Nanobody variants against the sporulation regulator SpoIIID

A glutamate projecting from a helix, with tyrosine and phenylalanine rings nearby, was the most distinctive residue of the site studied on SpoIIID, a bacterial transcriptional regulator of sporulation. The binder was a 126-residue nanobody (VHH). All structures and binding effects described here were computed rather than measured, and may be mistaken.

Target sequence: MQDYIEQRVVEIGKYILATRATVRQVARFFGVSKSTVHKDVTDRLPRINQKMAKEVKKVLEHNKAERHLRGGEATRQKFLRLRQKST

Starting nanobody sequence: QVQLVESGGGLVQAGGSLRLSCAASGRTSILYGIGWFRQAQGKEREFVATITVIIGMKYYTNSVKGRFTISRDDATNTVYLQMNSLKPEDTAIYYCAARRPGRYSPANDQEGYDYWGQGTQVTVSS

In silico complex, binder last:
């Protein structure tokens, strides 16, 4: 039954590439834990398909960077609102 | 609610070909995979082939690899099973089945399929 785990790992990897989904979104979609998703793409996927694992890692790192940017944008919007109130 | 309607079954001589169709209707946006199972008289229903919707992965049981091809037309929500080099042992009722996301299961596990068609008979004469 290594085929079952391998099928899941590859499907998760391809899903991330096709949709740009976060680990949380993947976990919800497939009905597995976030730790399972993380282990699948960081530990198992490289042993099955190293090229795919590298591409998935890029997507996940981009998603992480986007959260930082989005957080910075939210802070900037809050600052802009405060300046508008000081007429 | 998803409805699946099979078509394309019939009688064919050994070595021949048939193309089965599975038209999906209703809330098809909730589907993750659509595939085919078959049941010969006196036997348990067995997995044949499946295709995942978003990522396009295809899985086949070993006895049909190289002879059967599953494909999907996104515009019509129709999945096809092209069956070539047919053998008498391929004789069965072929069922279209579909599965949702939200609980991962093996592609060949019929318990993971939530929706089923009524079946279409394929008979391969020797």
């Amino acid at each position: 039954m290594q085929d079952y785990i391998e099928q899941r790992v590859v499907e998760i990897g391809k899903y991330i590439l096709a949709t740009r989904a976060t680990v949380r979104q993947v976990a919800r979609f497939f009905g597995v834990s976030k730790s399972t998703v993380h282990k699948d793409v960081t530990d198992r996927l490289p042993r099955i398909n190293q090229k795919m694992a590298k591409e998935v890692k890029k997507v996940l790192e981009h998603n992480k960077a986007e959260r930082h940017l989005r957080g910075g944008e939210a802070t900037r919007q809050k600052f802009l609102r405060l300046r508008q109130k000081s007429t | 609610q998803v409805q699946l309607v099979e078509s394309g079954g019939g009688l064919v001589q050994a070595g021949g070909s048939l193309r089965l169709s599975c038209a999906a209707s209703g809330r098809t946006s909730i589907l993750y995979g659509i595939g085919w199972f078959r049941q010969a008289q006196g036997k348990e229903r067995e997995f044949v082939a499946t295709i995942t919707v978003i990522i396009g992965m295809k899985y086949y049981t070993n006895s049909v690899k190289g002879r059967f091809t599953i494909s999907r037309d996104d515009a019509t929500n129709t999945v096809y099973l092209q069956m070539n080099s047919l053998k008498p042992e391929d004789t069965a009722i072929y069922y279209c089945a579909a599965r949702r996301p939200g609980r991962y299961s093996p592609a060949n596990d019929q318990e993971g399929y939530d929706y089923w068609g009524q079946g279409t008979q394929v008979t391969v004469s020797s």

Residues are numbered sequentially along each chain, not by an antibody scheme. In the starting model, the glutamate, target Glu11, accepted hydrogen bonds from binder Tyr32 (CDR1), Tyr59 (CDR2) and Tyr104 (CDR3). Binder Ile54, Ile55 and Met57 in CDR2 covered the helical stretch from target Val10 to Tyr15, while CDR3 reached target Tyr4, Phe29 and Phe30. Each variant carried one or two swaps in the binder and was compared with the current lead, initially the starting design.

Variant 1. I54F with Y59R appeared to hurt predicted binding severely. In CDR2, Ile54 had rested on target Tyr15, and Tyr59 had lain against target Gln7 and Glu11, hydrogen bonding to the latter. The variant could not be placed reliably on the target, so its contacts were unknown. Arginine might seem a natural partner for glutamate, but this pair did not show which swap was responsible. Neither was kept.

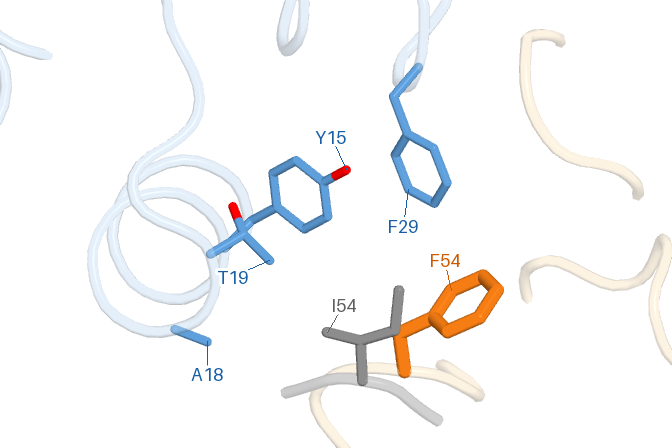
Close-up of I54F near target Tyr15, Ala18, Thr19 and Phe29, with the old side chain in gray, the new one in orange and target residues in blue. Dashes in these pictures mark polar contacts in a single prediction; the text goes by what most predictions agree on, which may be fewer bonds.

Variant 2. R99P was predicted to underperform the current lead by a wide margin and was dropped. Arg99 in CDR3 had only grazed target Glu11, yet with proline no dependable complex emerged. So slight a contact did not explain the loss. Proline restricts the backbone and lacks an amide hydrogen, and may have distorted the loop.

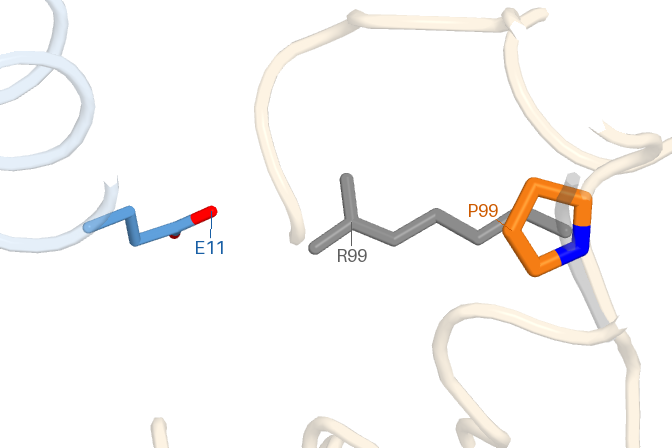
R99P near target Glu11, with the variant laid onto the earlier design's pose.

Variant 3. Under Y104F, predicted affinity rose, and the variant became the current lead. Tyr104 in CDR3 had sat among target Tyr4, Arg8, Glu11 and Phe30. Removing its hydroxyl cost the hydrogen bonds to Glu11 and the Arg8 backbone, but phenylalanine retained the packing and the main-chain bond to Phe30. It also reached target Gln7, with which binder Ser105 gained a backbone hydrogen bond. The ring therefore seemed to matter more than the hydroxyl.

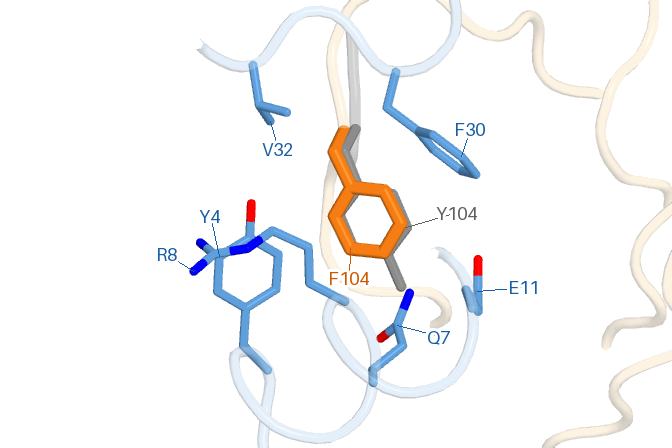
Y104F among target Tyr4, Gln7, Arg8, Glu11 and Phe30.

Variant 4. With M57W, modelled engagement of the target waned sharply, and the swap was discarded. Met57 in CDR2 had lain against target Val10 and Lys14, whereas the tryptophan variant had no trustworthy binding position. A slender, flexible methionine can adapt to a helix surface in ways that a large, rigid indole may have been unable to match.

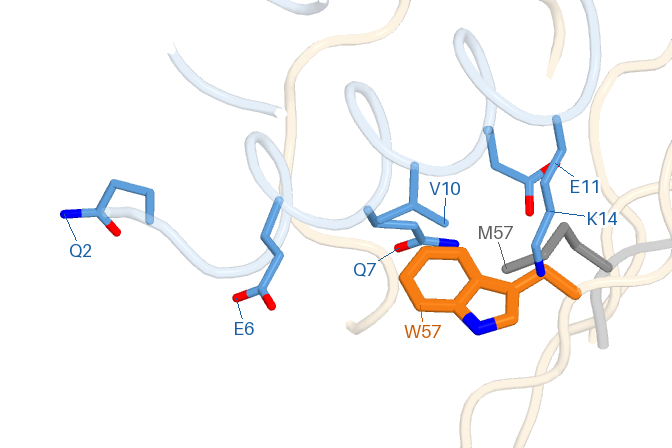
M57W near target Gln7, Val10, Glu11 and Lys14.

Variant 5. For Y32A with P106I, the computed change in binding was a large decrease. Tyr32 in CDR1 had hydrogen bonded to target Glu11 and contacted Phe29 and Phe30, while Pro106 in CDR3 had touched target Tyr4. The new complex was too uncertain to interpret. Alanine offers neither ring nor hydroxyl, a plausible cause, although a contribution from Ile106 could not be excluded. Both swaps were dropped.

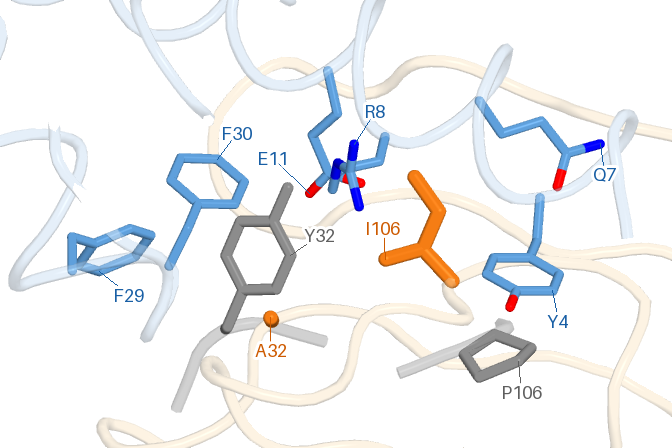
Y32A and P106I with target Tyr4, Gln7, Glu11, Phe29 and Phe30.

Variant 6. P101R with F104Y yielded a binder expected to grip the target more firmly, and it became the current lead. In CDR3, Arg101 lay against target Phe29, as proline had. The restored Tyr104 regained its hydrogen bonds to target Glu11 and the Arg8 backbone, while its Gln7 contact and the bond between binder Ser105 and Gln7 disappeared. This design differed from the start only by P101R, so arginine was evidently preferred to proline there. Its guanidinium group can interact favorably with an aromatic ring, though the contacts did not establish that explanation.

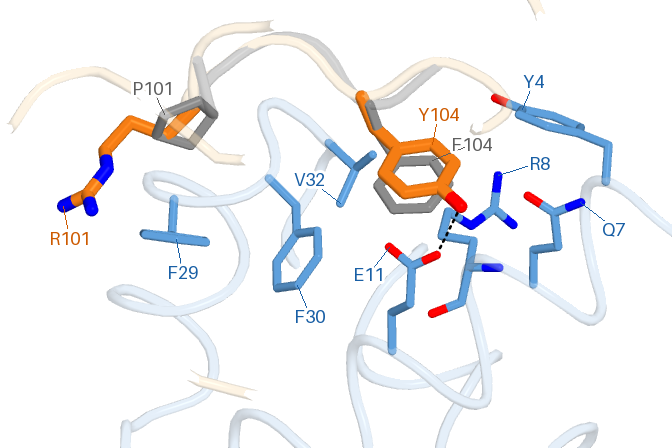
F104Y and P101R with target Tyr4, Arg8, Glu11, Phe29 and Phe30.

Variant 7. Y32V with M57Q seemed to damage predicted binding greatly, and neither was retained. Val32 still touched target Phe29 but lost the tyrosine's contact with Phe30 and all interaction with Glu11. Gln57 hydrogen bonded to target Lys14 but gave up the methionine's packing along Val10, Glu11 and Lys14. The new polar contact apparently could not offset the combined losses.

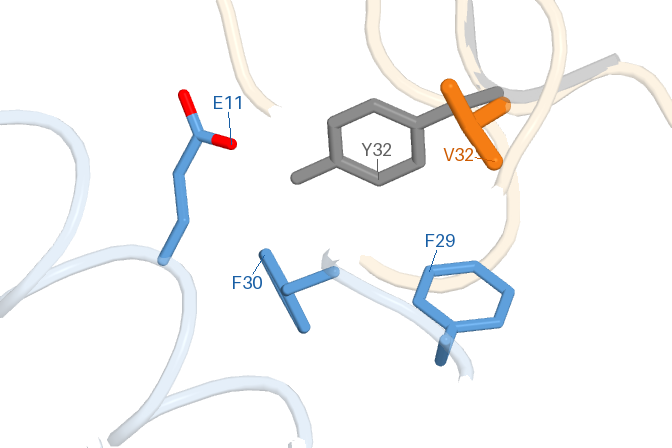
Y32V beside target Glu11, Phe29 and Phe30.

Variant 8. T52N fell far short of the current lead in predicted binding and was set aside. Threonine and asparagine at this CDR2 position both made only marginal contact with target Glu11, so the contacts left the result unexplained. An effect on the shape of the loop was possible.

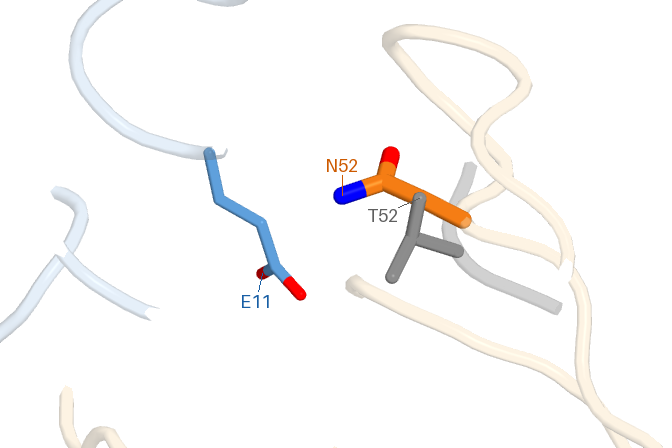
T52N near target Glu11.

Variant 9. Under R101L with A107Y, expected affinity dropped steeply, and the lead was unchanged. Leu101 scarcely reached target Phe29, on which arginine had rested, and binder Tyr32 and Ile54 also lost contact with that ring. Tyr107 in CDR3 preserved the alanine's backbone hydrogen bond to target Gln7 and added packing against it. The weakened contacts centered on Phe29, which suggested R101L as the likelier cause without isolating it.

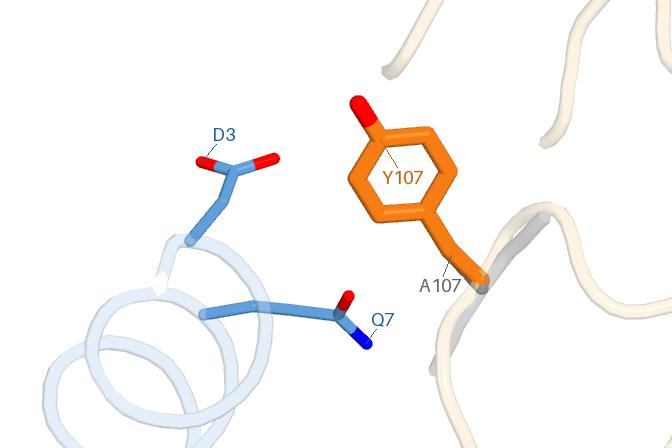
A107Y near target Asp3 and Gln7.

Variant 10. With Y32I and Y59K, predicted engagement weakened drastically, and both were rejected. The swaps removed tyrosines that had hydrogen bonded to target Glu11 from CDR1 and CDR2, and no credible binding arrangement was found. Isoleucine cannot donate a side-chain hydrogen bond. Lysine complements the charge of glutamate but lacks the flat ring that had lain against target Gln7.

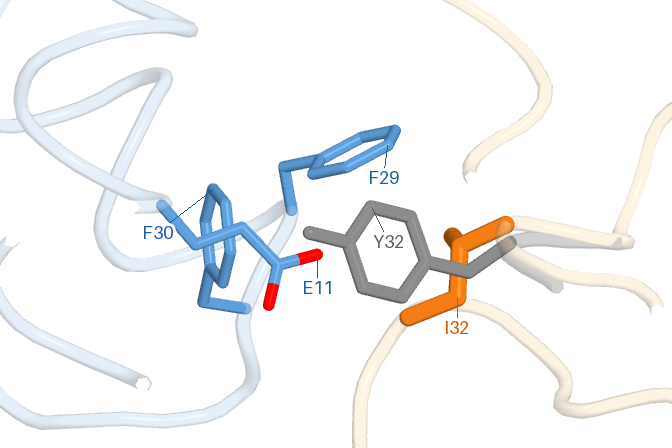
Y32I beside target Glu11, Phe29 and Phe30.

Variant 11. The computed effect of Y32D with Y104R was a large loss of binding, and the pair was dropped. Both tyrosines had linked target Glu11 to the aromatic surface at Phe30, and without them the binder's placement was unresolved. Aspartate would bring a negative charge near Glu11, and arginine a positive charge near target Arg8. Either repulsion, or the missing rings, could have contributed.

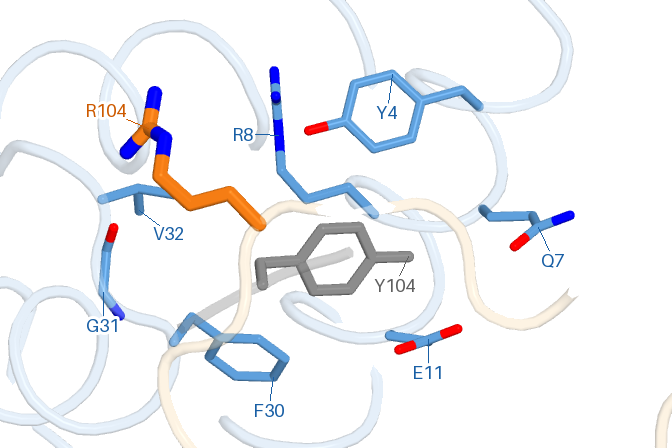
Y104R near target Tyr4, Arg8, Glu11 and Phe30, with the variant laid onto the earlier design's pose.

Variant 12. M57H with R101I gave a binder predicted to hold the target much less firmly, and it was not pursued. Like glutamine earlier, His57 exchanged packing on target Val10, Glu11 and Lys14 for a hydrogen bond to Lys14. Ile101 remained against target Phe29, but binder Tyr104 lost contact with target Tyr4. The result was consistent with a preference for flexible, nonpolar coverage at position 57, although the two swaps were not separated.

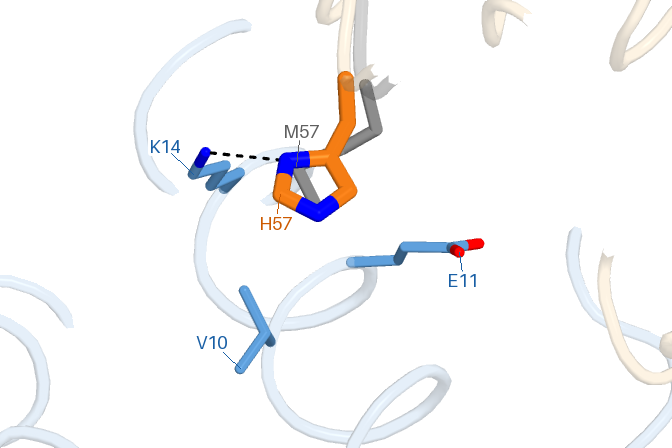
M57H beside target Val10, Glu11 and Lys14.

Variant 13. T52R with P106L appeared to help predicted binding, and the variant became the current lead. Where Thr52 had hardly reached target Glu11, Arg52 lay against it and formed a salt bridge. Leu106 kept the proline's contact with target Tyr4 and extended to Gln7, which binder Tyr104 now also contacted and hydrogen bonded. Binder Tyr32 and Tyr59 stopped packing against Glu11 but kept their hydrogen bonds to it. Charge pairing and broader coverage of the helix were both plausible sources of the gain.

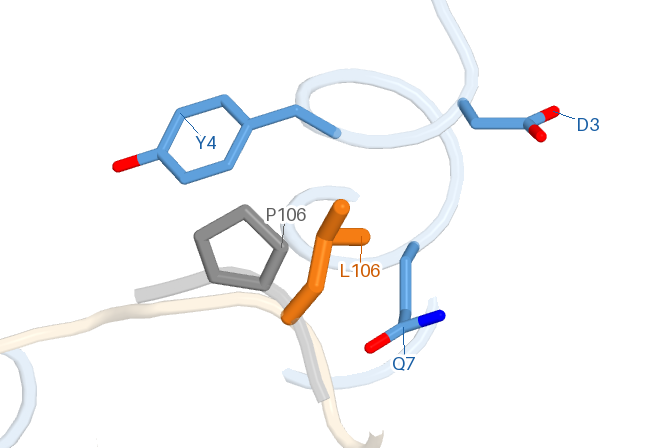
P106L near target Asp3, Tyr4 and Gln7.

Variant 14. A107Y, now tested alone, was predicted to perform much like the current lead and was not adopted. Tyrosine kept the backbone hydrogen bond to target Gln7 and added side-chain contact, and binder Ser105 gained a backbone bond to the same residue. Meanwhile, binder Leu106 lost contact with Gln7, and Met57 with target Glu11. These changes may have cancelled. The result also pointed further toward R101L as the liability in variant 9, though the background had since changed.

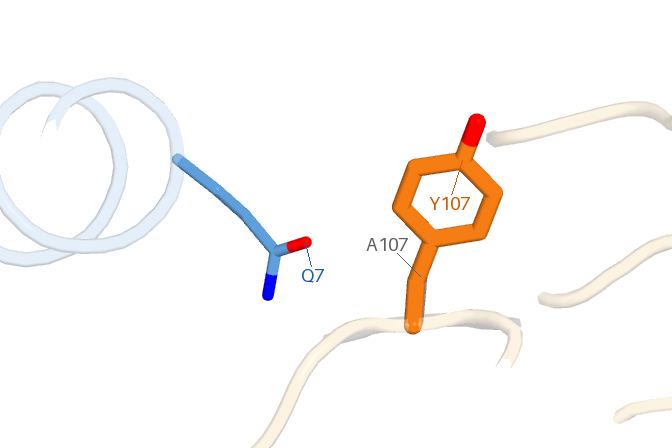
A107Y beside target Gln7.

Variant 15. Under R101L with G102S, modelled affinity fell sharply, and both swaps were discarded. Leu101 contacted target Phe29 and also Phe30. However, Ser102 made no stable contact, whereas Gly102 had formed a main-chain hydrogen bond with Phe29. Binder Tyr104 also lost its bonds to the backbones of target Arg8 and Phe30. One or both swaps probably disturbed the alignment of CDR3, which extra hydrophobic contact did not repair.

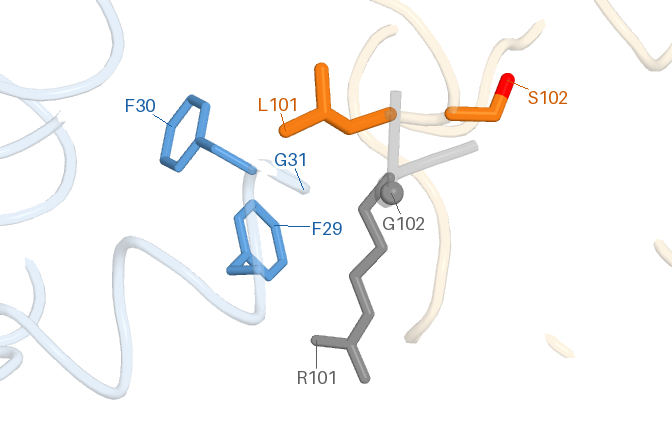
R101L and G102S near target Phe29, Phe30 and Gly31, with the old binder laid onto the new pose.

Variant 16. With G102L and Y104R, computed engagement declined, and the lead stood. Leu102 touched target Phe30 but lacked the glycine's main-chain bond to Phe29. Arg104 retained only the contact with target Tyr4, losing the tyrosine's packing and hydrogen bonds at Gln7, Arg8, Glu11 and Phe30. Binder Met57 also left Glu11. New contacts from binder Tyr32 to Glu11 and from Ser105 to Gln7 apparently did not compensate.

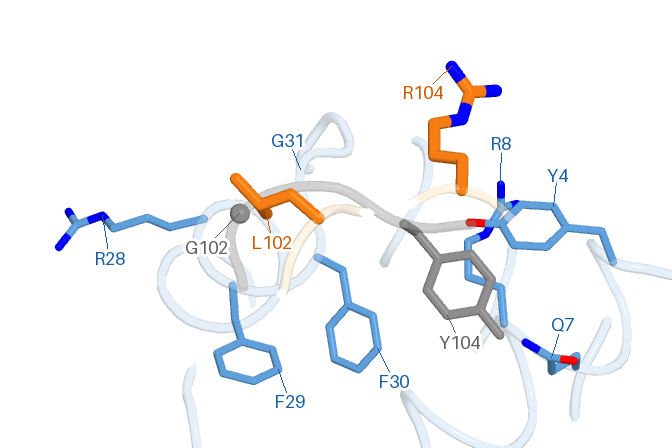
Y104R and G102L with target Tyr4, Gln7, Arg8, Phe29 and Phe30.

Variant 17. For G102Y with R103L, the predicted change in binding was a decrease, and neither was kept. Tyr102 preserved the main-chain bond to target Phe29 and added packing against it. Leu103, like the arginine before it, only brushed target Phe29, Phe30 and Gly31. The contacts did not account for the decline, which might have reflected loop strain or the loss of a positive charge.

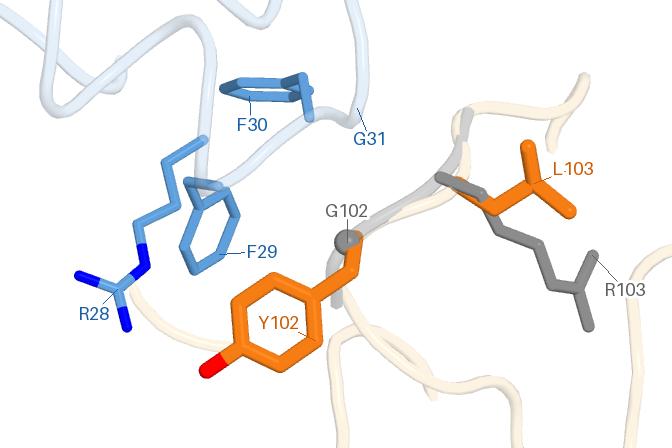
G102Y and R103L near target Arg28, Phe29, Phe30 and Gly31.

Variant 18. R52Y produced a binder expected to grip the target less firmly, so arginine was retained. Tyr52 still lay against target Glu11 but could not form the salt bridge, and binder Tyr104 lost its packing and hydrogen bond with target Gln7. This single swap supported a role for Arg52 beyond filling space, probably through its charge, though it did not show how much Leu106 had contributed earlier.

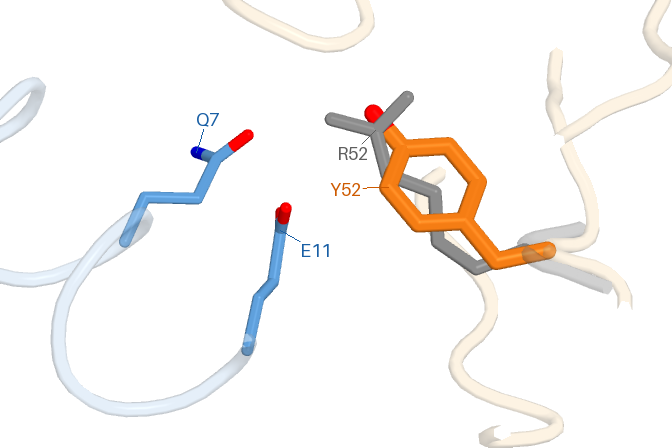
R52Y near target Gln7 and Glu11.

Variant 19. Y59T with Y104N seemed to impair predicted binding heavily, and both were dropped. Thr59 made no lasting contact, forfeiting the tyrosine's interactions with target Gln7 and Glu11. Asn104 touched and hydrogen bonded to target Tyr4 and bonded to the Gly31 backbone, but abandoned Gln7, Arg8, Glu11 and Phe30. The binder shifted, with Met57 leaving target Lys14 and Leu106 leaving Gln7, while Tyr32 gained packing on Glu11 and Ser105 a backbone bond to Gln7. The short polar side chains were probably unable to span the surfaces that the rings had covered.

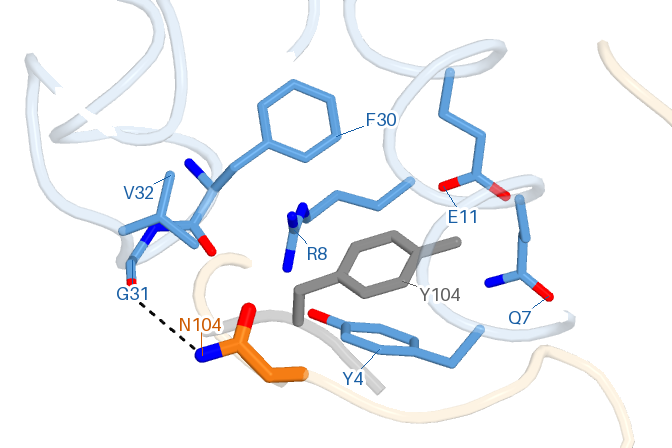
Y104N among target Tyr4, Gln7, Arg8, Glu11, Phe30 and Gly31.

The best design overall was variant 13, which differed from the start by T52R, P101R and P106L. It was predicted to bind far better than the starting nanobody, and its interface was modelled with confidence.

Final sequence: QVQLVESGGGLVQAGGSLRLSCAASGRTSILYGIGWFRQAQGKEREFVATIRVIIGMKYYTNSVKGRFTISRDDATNTVYLQMNSLKPEDTAIYYCAARRRGRYSLANDQEGYDYWGQGTQVTVSS

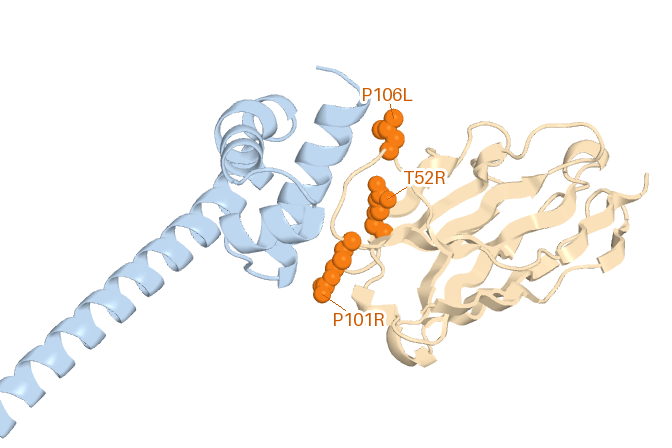
The whole final complex, with the target in pale blue, the binder in pale orange and the side chains that differ from the start as orange spheres.

Taken together, the predictions favored a binder that surrounded target Glu11 with hydrogen-bond donors and a positive charge while covering the adjacent nonpolar surfaces. Binder Arg52 supplied the salt bridge, and Tyr32 and Tyr59 combined hydrogen bonds to Glu11 with ring contacts to target Phe29 and Phe30, and to Gln7, respectively. Position 104 favored an aromatic ring, either tyrosine or phenylalanine, among target Tyr4, Arg8, Glu11 and Phe30. Nonpolar Ile54, Ile55 and Met57 covered target Val10, Lys14 and Tyr15. In CDR3, the preferred arrangement placed Arg101 against target Phe29, Gly102 in a main-chain bond with it, and Leu106 over target Tyr4 and Gln7, while a larger side chain at 107 brought no predicted gain.

The predictions disfavored proline at 99, asparagine or tyrosine at 52, and tryptophan at 57. Variants also fared worse whenever they replaced Tyr32, Tyr59 or Gly102, put a polar residue at 57, put leucine or isoleucine at 101, or removed the ring at 104. Those changes were tested only in pairs, so the case against each one individually remained less certain.